Mutational notes on a nanobody against the CRISPR-associated protein Cas6/Cse3/CasE

The binder covers a mixed surface on its target: a short helical stretch rich in leucine that also offers a proline, a glutamate and an asparagine; strands that carry several arginines among apolar residues; and a largely apolar strand that runs into a glycine-arginine loop. The target is the type I-E CRISPR-associated protein Cas6/Cse3/CasE from Nocardiopsaceae, a member of a family that cuts CRISPR precursor RNA. The binder is a nanobody, numbered sequentially along the chain shown rather than by an antibody scheme. All structures and binding effects described here are computed estimates, and none has been tested by experiment.

Target sequence: MKPPEQLWLTRAVLTGAQAAALTRNASHMHRKVMAMFPDGLGDQARRTAGALYRLEPSGPRIQLLVQSGIAPDLTGFDQARTVSLLPLLENLTRGRTVHYRIAANPVKAVPDPADPKKRGTRKALYGAEAEKWWRRKAEQAGLAPDLVSSQRHDLASDPPLTRHKRARHQDPGEEGKAKRLFNSGVRFDGTAEITDPDLLLPALLEGIGRGRSYGLGMLSLAPAGRR

Starting binder sequence: QVQLQESGGGLVQPGGSLRLSCAASGLTDGFIIMSWYRQAPGKERELVATTYSFSSRTQYADSVKGRFTISRDNAKNTVSLQMNSLKPEDTAVYYCNLVTIFLDEINDYWGQGTQVTVSS

Backbone model:
Amino acid sequence: MKPPEQLWLTRAVLTGAQAAALTRNASHMHRKVMAMFPDGLGDQARRTAGALYRLEPSGPRIQLLVQSGIAPDLTGFDQARTVSLLPLLENLTRGRTVHYRIAANPVKAVPDPADPKKRGTRKALYGAEAEKWWRRKAEQAGLAPDLVSSQRHDLASDPPLTRHKRARHQDPGEEGKAKRLFNSGVRFDGTAEITDPDLLLPALLEGIGRGRSYGLGMLSLAPAGRR
Amino acid sequence: QVQLQESGGGLVQPGGSLRLSCAASGLTDGFIIMSWYRQAPGKERELVATTYSFSSRTQYADSVKGRFTISRDNAKNTVSLQMNSLKPEDTAVYYCNLVTIFLDEINDYWGQGTQVTVSS
């Protein structure tokens, strides 16, 4: 993948009213983030904008962190700041140690033994299984984690999981009405060595794991020390 | 806590030179965007030059290209602005700005400003 010509990081502070409204309905947060970018980006607007985001607690307030390939319009926020991440990309070299943070939706596929013709379900992972999931994803992304800590990510928008394996059109809770999705995000923090920048760049730009439209999968990196 | 201290302003004749310096303390890991801004009386604050802690990138306002040079000394945590061929239009209060970025934290810090006056 070629390095992008633009990469932006935006931090916005949400008021109490904004935070309450936006965290109550997963589609509201997605629409709020996408409103920062031009209309007319087509059916895959989030991917076209390169938009990833994460909610972070900040005392009684909530902060929205948005990574994007298109410079965002900040009109909808009273307290927001956008900076270029291009200098970070220039420093993603083999052997460099970085701090990382990511909120993700760790899952594993569980086959359906009662109906082998259907896809299995996905089971949410927590604790040690979630950390094992993250170590595998990080290695696939060209990182070698050294320190890993994890905690629940209660502020993520509902995951994009739309349907139980057994959900049908005739089940109003799963097909004919908006289904309430449980937040199953896990936030990982730690340090890692960059082992493969050519794997890391696309993982950083495209996100890791499921739930990218709902505030999961954004990998944040910071240089460690003055190496 | 990050603190910024500017120095180097003053009065100079047209065509002269000044060097502004900004010393930062309290910095942590992450990367840093270092900028100089200026504000003339009755005008909006405008970006003059930008550099970065982990990059050779620089940006300049069109009005100062070729005359001003931004530089940094990472060991001393300083950023400097060499201003050559000064014009009366460069008269302003000059502000050092740091933006620190560490994972989810973007913090913006400003110096107190230093006056540059270019007049005969």

In the starting model, the binder's CDR1 reaches target His99 and Gly225 through Asp29, and its CDR2 lies along the helical stretch, where Tyr52 and Ser55 meet target Pro87 and Arg57 pairs with target Glu90. CDR3 supplies the rest: Phe102 and Leu103 lie against the strands around target His99 and Ala222, Ile106 meets target Leu9 and Arg11, and Asp108 forms a salt bridge with target Arg81. Each candidate below is compared with the working design, which at first is this starting binder.

1. The first candidate carries V99I in CDR3, where Val99 only grazes target Arg81 and Val83. Our model suggests that V99I does not appreciably affect recognition of the target, and the working design stays as it is. Ile99 rests more fully against the same two residues. The likely reading is that one apolar side chain has replaced another, with too little added contact to matter.

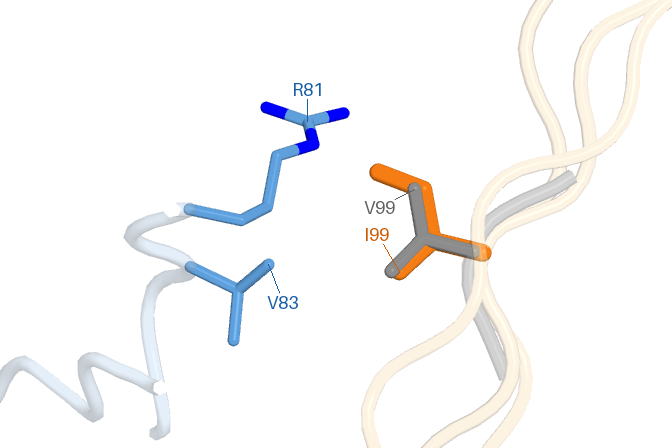
Close-up of V99I beside target Arg81 and Val83, with the old side chain in gray, the new one in orange and the target's residues in blue. Throughout, dashed lines are the polar contacts of just the one model drawn; the text goes by what most predictions agree on, which may be fewer bonds.

2. The next candidate places an acid at the same position, V99D, again replacing a valine that lightly touches target Arg81 and Val83. With the working design as the baseline, V99D is predicted to lower affinity for the target by a wide margin, and it is not kept. The model finds no binding arrangement it can trust, so there are no new contacts to interpret. One possible reason is that a charged side chain suits apolar Val83 poorly, even with Arg81 close by.

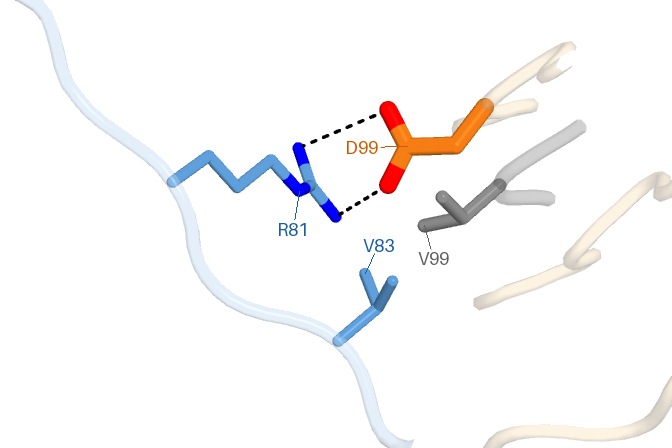
Close-up of V99D with target Arg81 and Val83.

3. F102I changes a CDR3 residue whose aromatic ring lies against target His99 and Ala222. What F102I does, basically, is reduce binding, according to the prediction, and the working design is retained. Ile102 keeps no lasting contact with the target. Elsewhere, binder Asp29 loses its packing on target Ala224, and binder Gly30 loses its backbone hydrogen bond with target Pro223. The smaller, non-aromatic side chain probably cannot replace the ring.

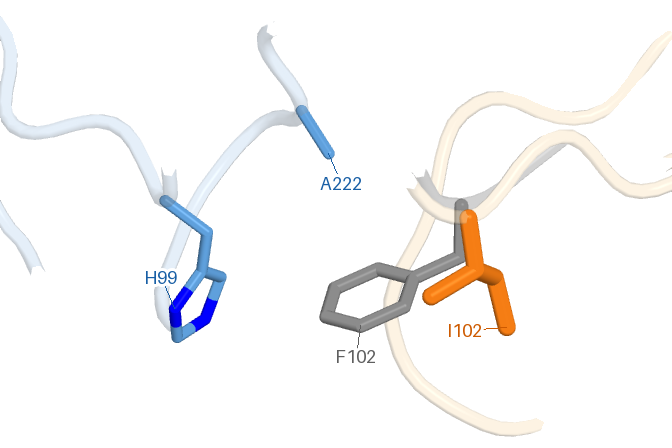
Close-up of F102I with target His99 and Ala222.

4. D29M acts in CDR1. The side chain of Asp29 hydrogen-bonds to target His99 and to the backbone of target Gly225, and it also packs on target Ala224 and Gly225. Introducing D29M into the binder is predicted to decrease its affinity for the target, so Asp29 stays. Met29 packs on His99 alone, and the backbone bond between binder Gly30 and target Pro223 disappears as well. Methionine's apolar side chain presumably cannot make up for the hydrogen bonds of aspartate.

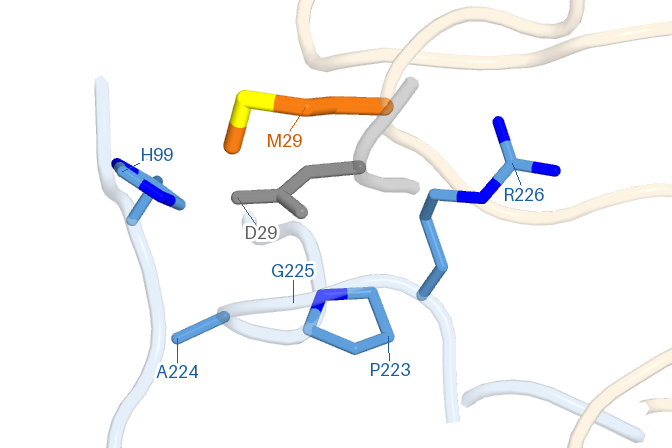
Close-up of D29M with target His99, Pro223, Ala224, Gly225 and Arg226.

5. This candidate combines F54L and S55W in CDR2 with F102R in CDR3. Phe54 packs on target Asn91 and Pro223 and makes a backbone hydrogen bond to Asn91; Ser55 packs on target Pro87 and hydrogen-bonds to target Glu90; Phe102 covers target His99 and Ala222. Against the working design, the triple mutant is predicted to be a much poorer binder, and it is set aside. Leu54 keeps only Pro223, while Trp55 spreads over Leu88, Asn91, Arg96 and Pro223 and hydrogen-bonds to Asn91. Arg102 holds no steady contact, and the unchanged Asp29 loses both its hydrogen bonds. The three mutations cannot be separated, but losing the aromatic ring at 102 may contribute.

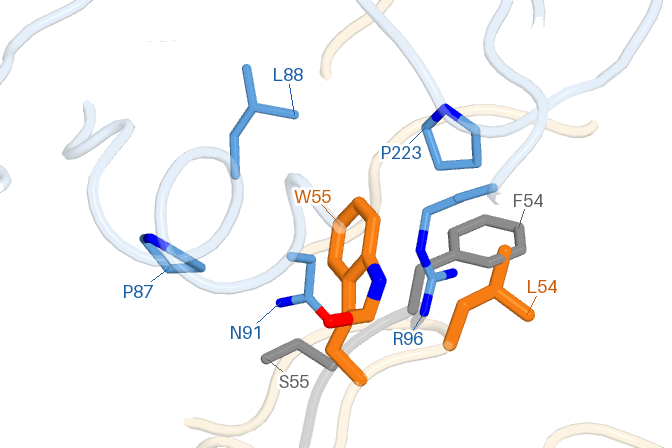
Close-up of S55W and F54L near target Pro87, Leu88, Asn91, Arg96 and Pro223, with the old binder laid onto the new pose.

6. L103P alters a central CDR3 residue: Leu103 packs on target His99, Tyr100, Arg101, Ser220, Leu221 and Ala222. Our model suggests that L103P enhances recognition of the target, and Pro103 is carried forward. It keeps all of those contacts except Leu221 and adds a backbone hydrogen bond to target Arg54. Binder Tyr37 and Asn97 now hydrogen-bond to target Arg81, although Ser55 gives up its bond to Glu90. Proline's rigidity may help to hold the loop in a favorable shape.

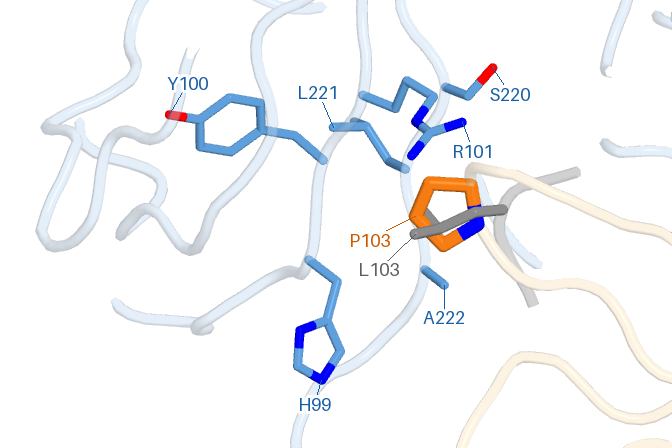
Close-up of L103P with target His99, Tyr100, Arg101, Ser220, Leu221 and Ala222.

7. Y52D replaces a CDR2 tyrosine that packs on target Pro87. With the working design as the baseline, Y52D is predicted to lower affinity for the target, and Tyr52 is kept. Asp52 hydrogen-bonds to target Asn91 instead. Binder Phe31 gains contact with Asn91 and Pro223, but Ile33 loses target Val83, Tyr37 loses Arg81, and Phe54 loses its backbone bond to Asn91. A small, charged side chain is probably a poor substitute for an aromatic ring against proline.

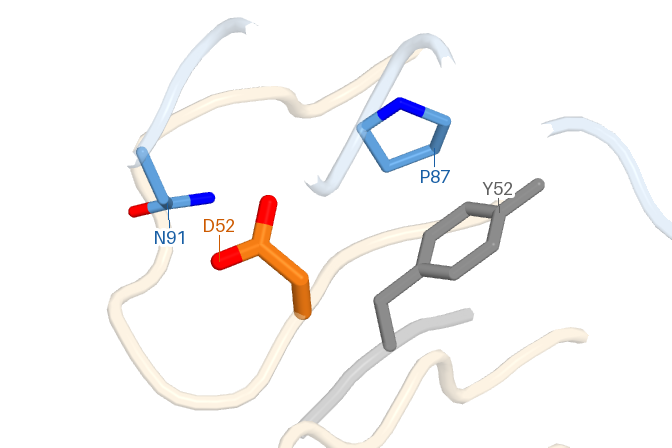
Close-up of Y52D with target Pro87 and Asn91.

8. Here F54M in CDR2 comes with E105Q and I106G in CDR3. In the working design, Phe54 packs on target Leu88, Asn91 and Pro223 and keeps its backbone bond to Asn91. Glu105 only skims target Gln63 and Leu65. Ile106 packs on target Leu9, Arg11 and Leu65, with backbone bonds to Arg11 and Gln63. What this trio does, basically, is reduce binding sharply, by the model's estimate, and none of it is kept. Met54 still reaches Pro87, Asn91 and Pro223, and Gln105 makes only glancing contacts, but Gly106 merely brushes Arg11. The missing side chain at 106 may be costly, though the mutations were not tested apart.

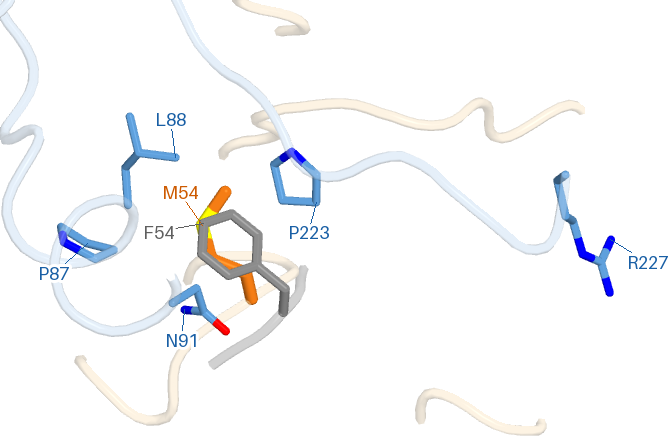
Close-up of F54M with target Pro87, Leu88, Asn91, Pro223 and Arg227.

9. I106V makes a much smaller change to the same CDR3 residue, which packs on target Leu9, Arg11 and Leu65 and makes backbone bonds to Arg11 and Gln63. Introducing I106V into the binder is predicted to increase its affinity for the target, and Val106 joins the working design. It retains every one of those contacts. Binder Pro103 adds a backbone bond to target Ser220, and Asn107 a hydrogen bond to Gln63. The slightly smaller apolar side chain may simply fit the space better.

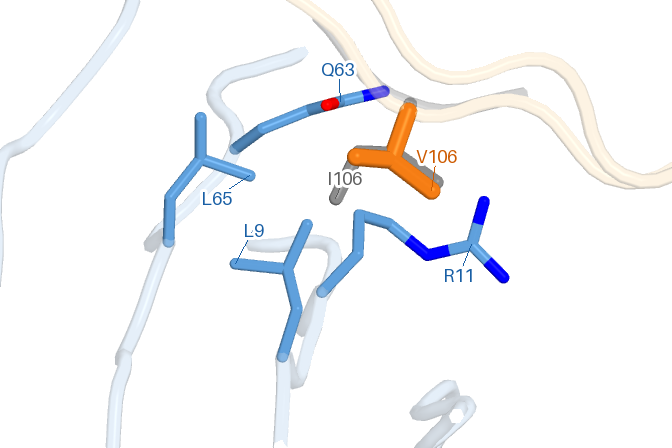
Close-up of I106V with target Leu9, Arg11, Gln63 and Leu65.

10. Three mutations arrive together: F54V and S56P in CDR2, and I101V in CDR3. Phe54 packs on target Pro223 and makes its backbone bond to target Asn91, Ser56 has no steady contact, and Ile101 packs on target Leu9. Against the working design, this combination is predicted to be a better binder, and all three mutations are carried forward. Val54 packs on Pro87 and Asn91 and keeps the backbone bond; Pro56 still touches nothing steadily; Val101 only grazes Leu9, Val83 and Ala222. Binder Ser55 regains Pro87 and its hydrogen bond to Glu90. The contacts do not show which mutation matters most.

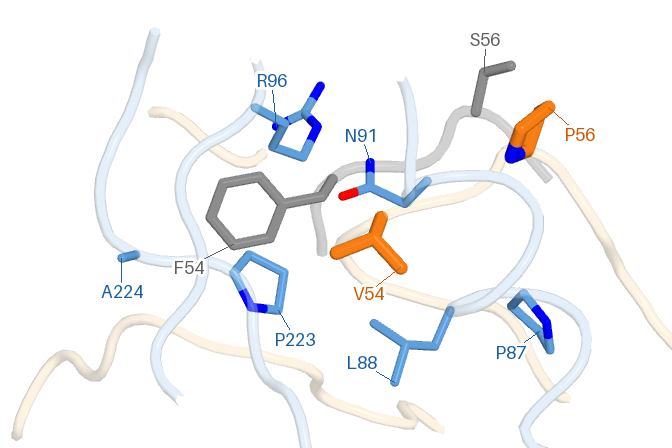
Close-up of F54V and S56P near target Pro87, Leu88, Asn91, Arg96, Pro223 and Ala224.

11. V99Y returns to CDR3 position 99, where Val99 now packs on target Val83. Our model suggests that V99Y hinders recognition of the target, and valine remains. Tyr99 does pack on both Arg81 and Val83, but binder Asp104 loses its packing on target Arg101, and Val106 loses its backbone bond to Gln63. The larger ring may disturb the rest of the loop.

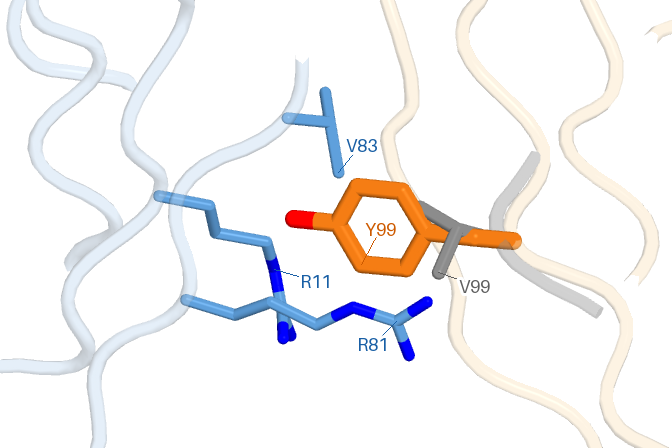
Close-up of V99Y with target Arg11, Arg81 and Val83.

12. P103H replaces the CDR3 proline that packs on target His99, Tyr100, Arg101, Ser220 and Ala222 and makes a backbone bond to Arg54. With the working design as the baseline, P103H is predicted to lower affinity for the target severely, and Pro103 stays. His103 loses only Ala222 among these contacts. Binder Asp104 even gains a salt bridge with Arg101, while Tyr37 loses its bond to Arg81 and Val99 its packing on Val83. These changes do not fully explain so large a drop, though histidine does lack proline's rigidity.

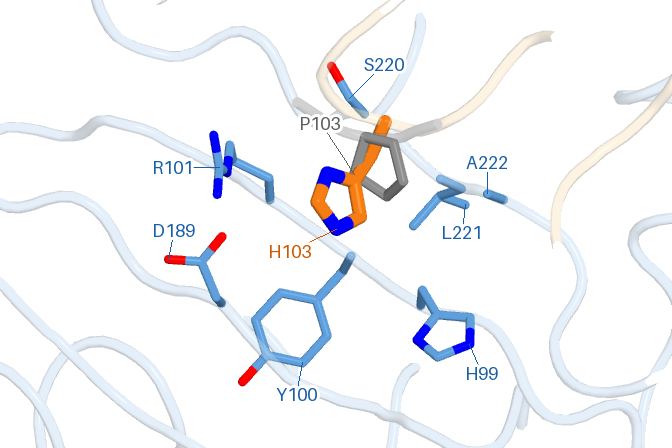
Close-up of P103H with target His99, Tyr100, Arg101, Asp189, Ser220, Leu221 and Ala222.

13. D104G removes a CDR3 side chain that packs on target Arg101. What D104G does, basically, is leave binding about as it was, in the model's ranking, so the working design is unchanged. Gly104 only brushes Arg54, Glu56, Leu65 and Arg101. Pro103 gains a backbone bond to Ser220, while Val54 loses Pro87. Aspartate's attraction to the arginines may be offset by its repulsion from Glu56.

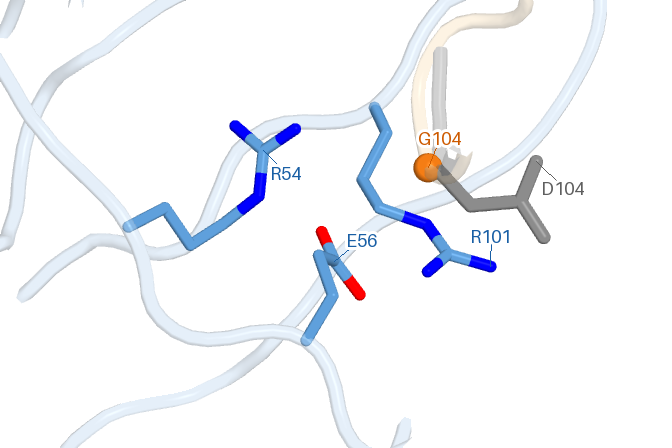
Close-up of D104G with target Arg54, Glu56 and Arg101.

14. V99I, P103L and V106I are combined in CDR3. Val99 packs on target Val83; Pro103 has its broad contacts and its backbone bond to Arg54; Val106 packs on target Arg11 and Leu65, with backbone bonds to Arg11 and Gln63. Introducing the three mutations into the binder is predicted to decrease its affinity for the target, and none is kept. Leu103 regains Leu221 but loses the bond to Arg54, and Ile106 packs on Leu9, Arg11 and Val83 without its backbone bonds. Binder Tyr37 and Asn97 also let go of Arg81. The loss of proline's rigidity may contribute, but the shares remain unresolved.

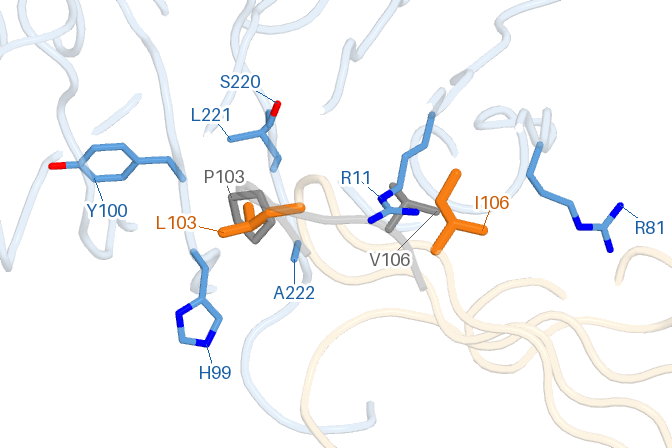
Close-up of P103L and V106I near target Arg11, Arg81, His99, Tyr100, Ser220, Leu221 and Ala222.

15. R57V removes a CDR2 arginine that packs on target Pro87 and Glu90 and forms a salt bridge with Glu90. Against the working design, R57V is predicted to leave the binder essentially unchanged, and Arg57 is retained. Val57 barely meets Glu90, and Ser55 loses its hydrogen bond there, while Val99 gains packing on Arg81. The lost contacts would suggest a penalty that the prediction does not show; perhaps the salt bridge repays little more than the cost of taking its charges out of water.

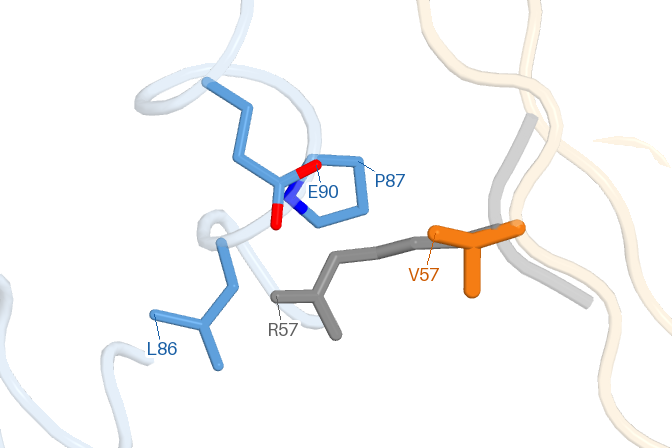
Close-up of R57V with target Leu86, Pro87 and Glu90.

The best design overall is the working design as it stands, with F54V, S56P, I101V, L103P and I106V. It is predicted to bind far better than the starting binder, and its modeled interface is confident.

Final binder sequence: QVQLQESGGGLVQPGGSLRLSCAASGLTDGFIIMSWYRQAPGKERELVATTYSVSPRTQYADSVKGRFTISRDNAKNTVSLQMNSLKPEDTAVYYCNLVTVFPDEVNDYWGQGTQVTVSS

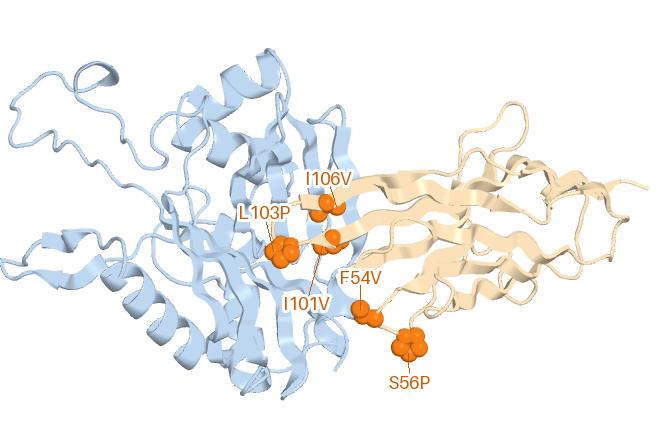
The whole final complex, with the target in pale blue, the binder in pale orange and the side chains that differ from the start shown as orange spheres.

Taken together, the predictions favor a binder that meets this target with a well-shaped, largely apolar CDR3. Position 103 is the most telling: proline is preferred to leucine and strongly preferred to histidine, against the strands around target His99 and Ser220. Position 106 favors a compact branched apolar residue, valine over isoleucine, near target Arg11 and Leu65; glycine appeared only in a poor combination. Position 99 accepts valine or isoleucine beside target Val83, but not aspartate or, to a lesser degree, tyrosine. Phenylalanine is favored at 102, where isoleucine does worse.

Along the helical stretch, an aromatic residue at 52 suits target Pro87, and an acid there does not. Valine at 54 belongs to a favorable combination, so its own share is uncertain. In CDR1, aspartate at 29 is worth keeping for its hydrogen-bonding ability, which methionine lacks. Positions 57 and 104 look tolerant, even though both make charged or polar contacts in some models. The broader lesson is to avoid charge against the apolar patches and bulk that disturbs CDR3, and not to assume that more contacts mean stronger predicted binding.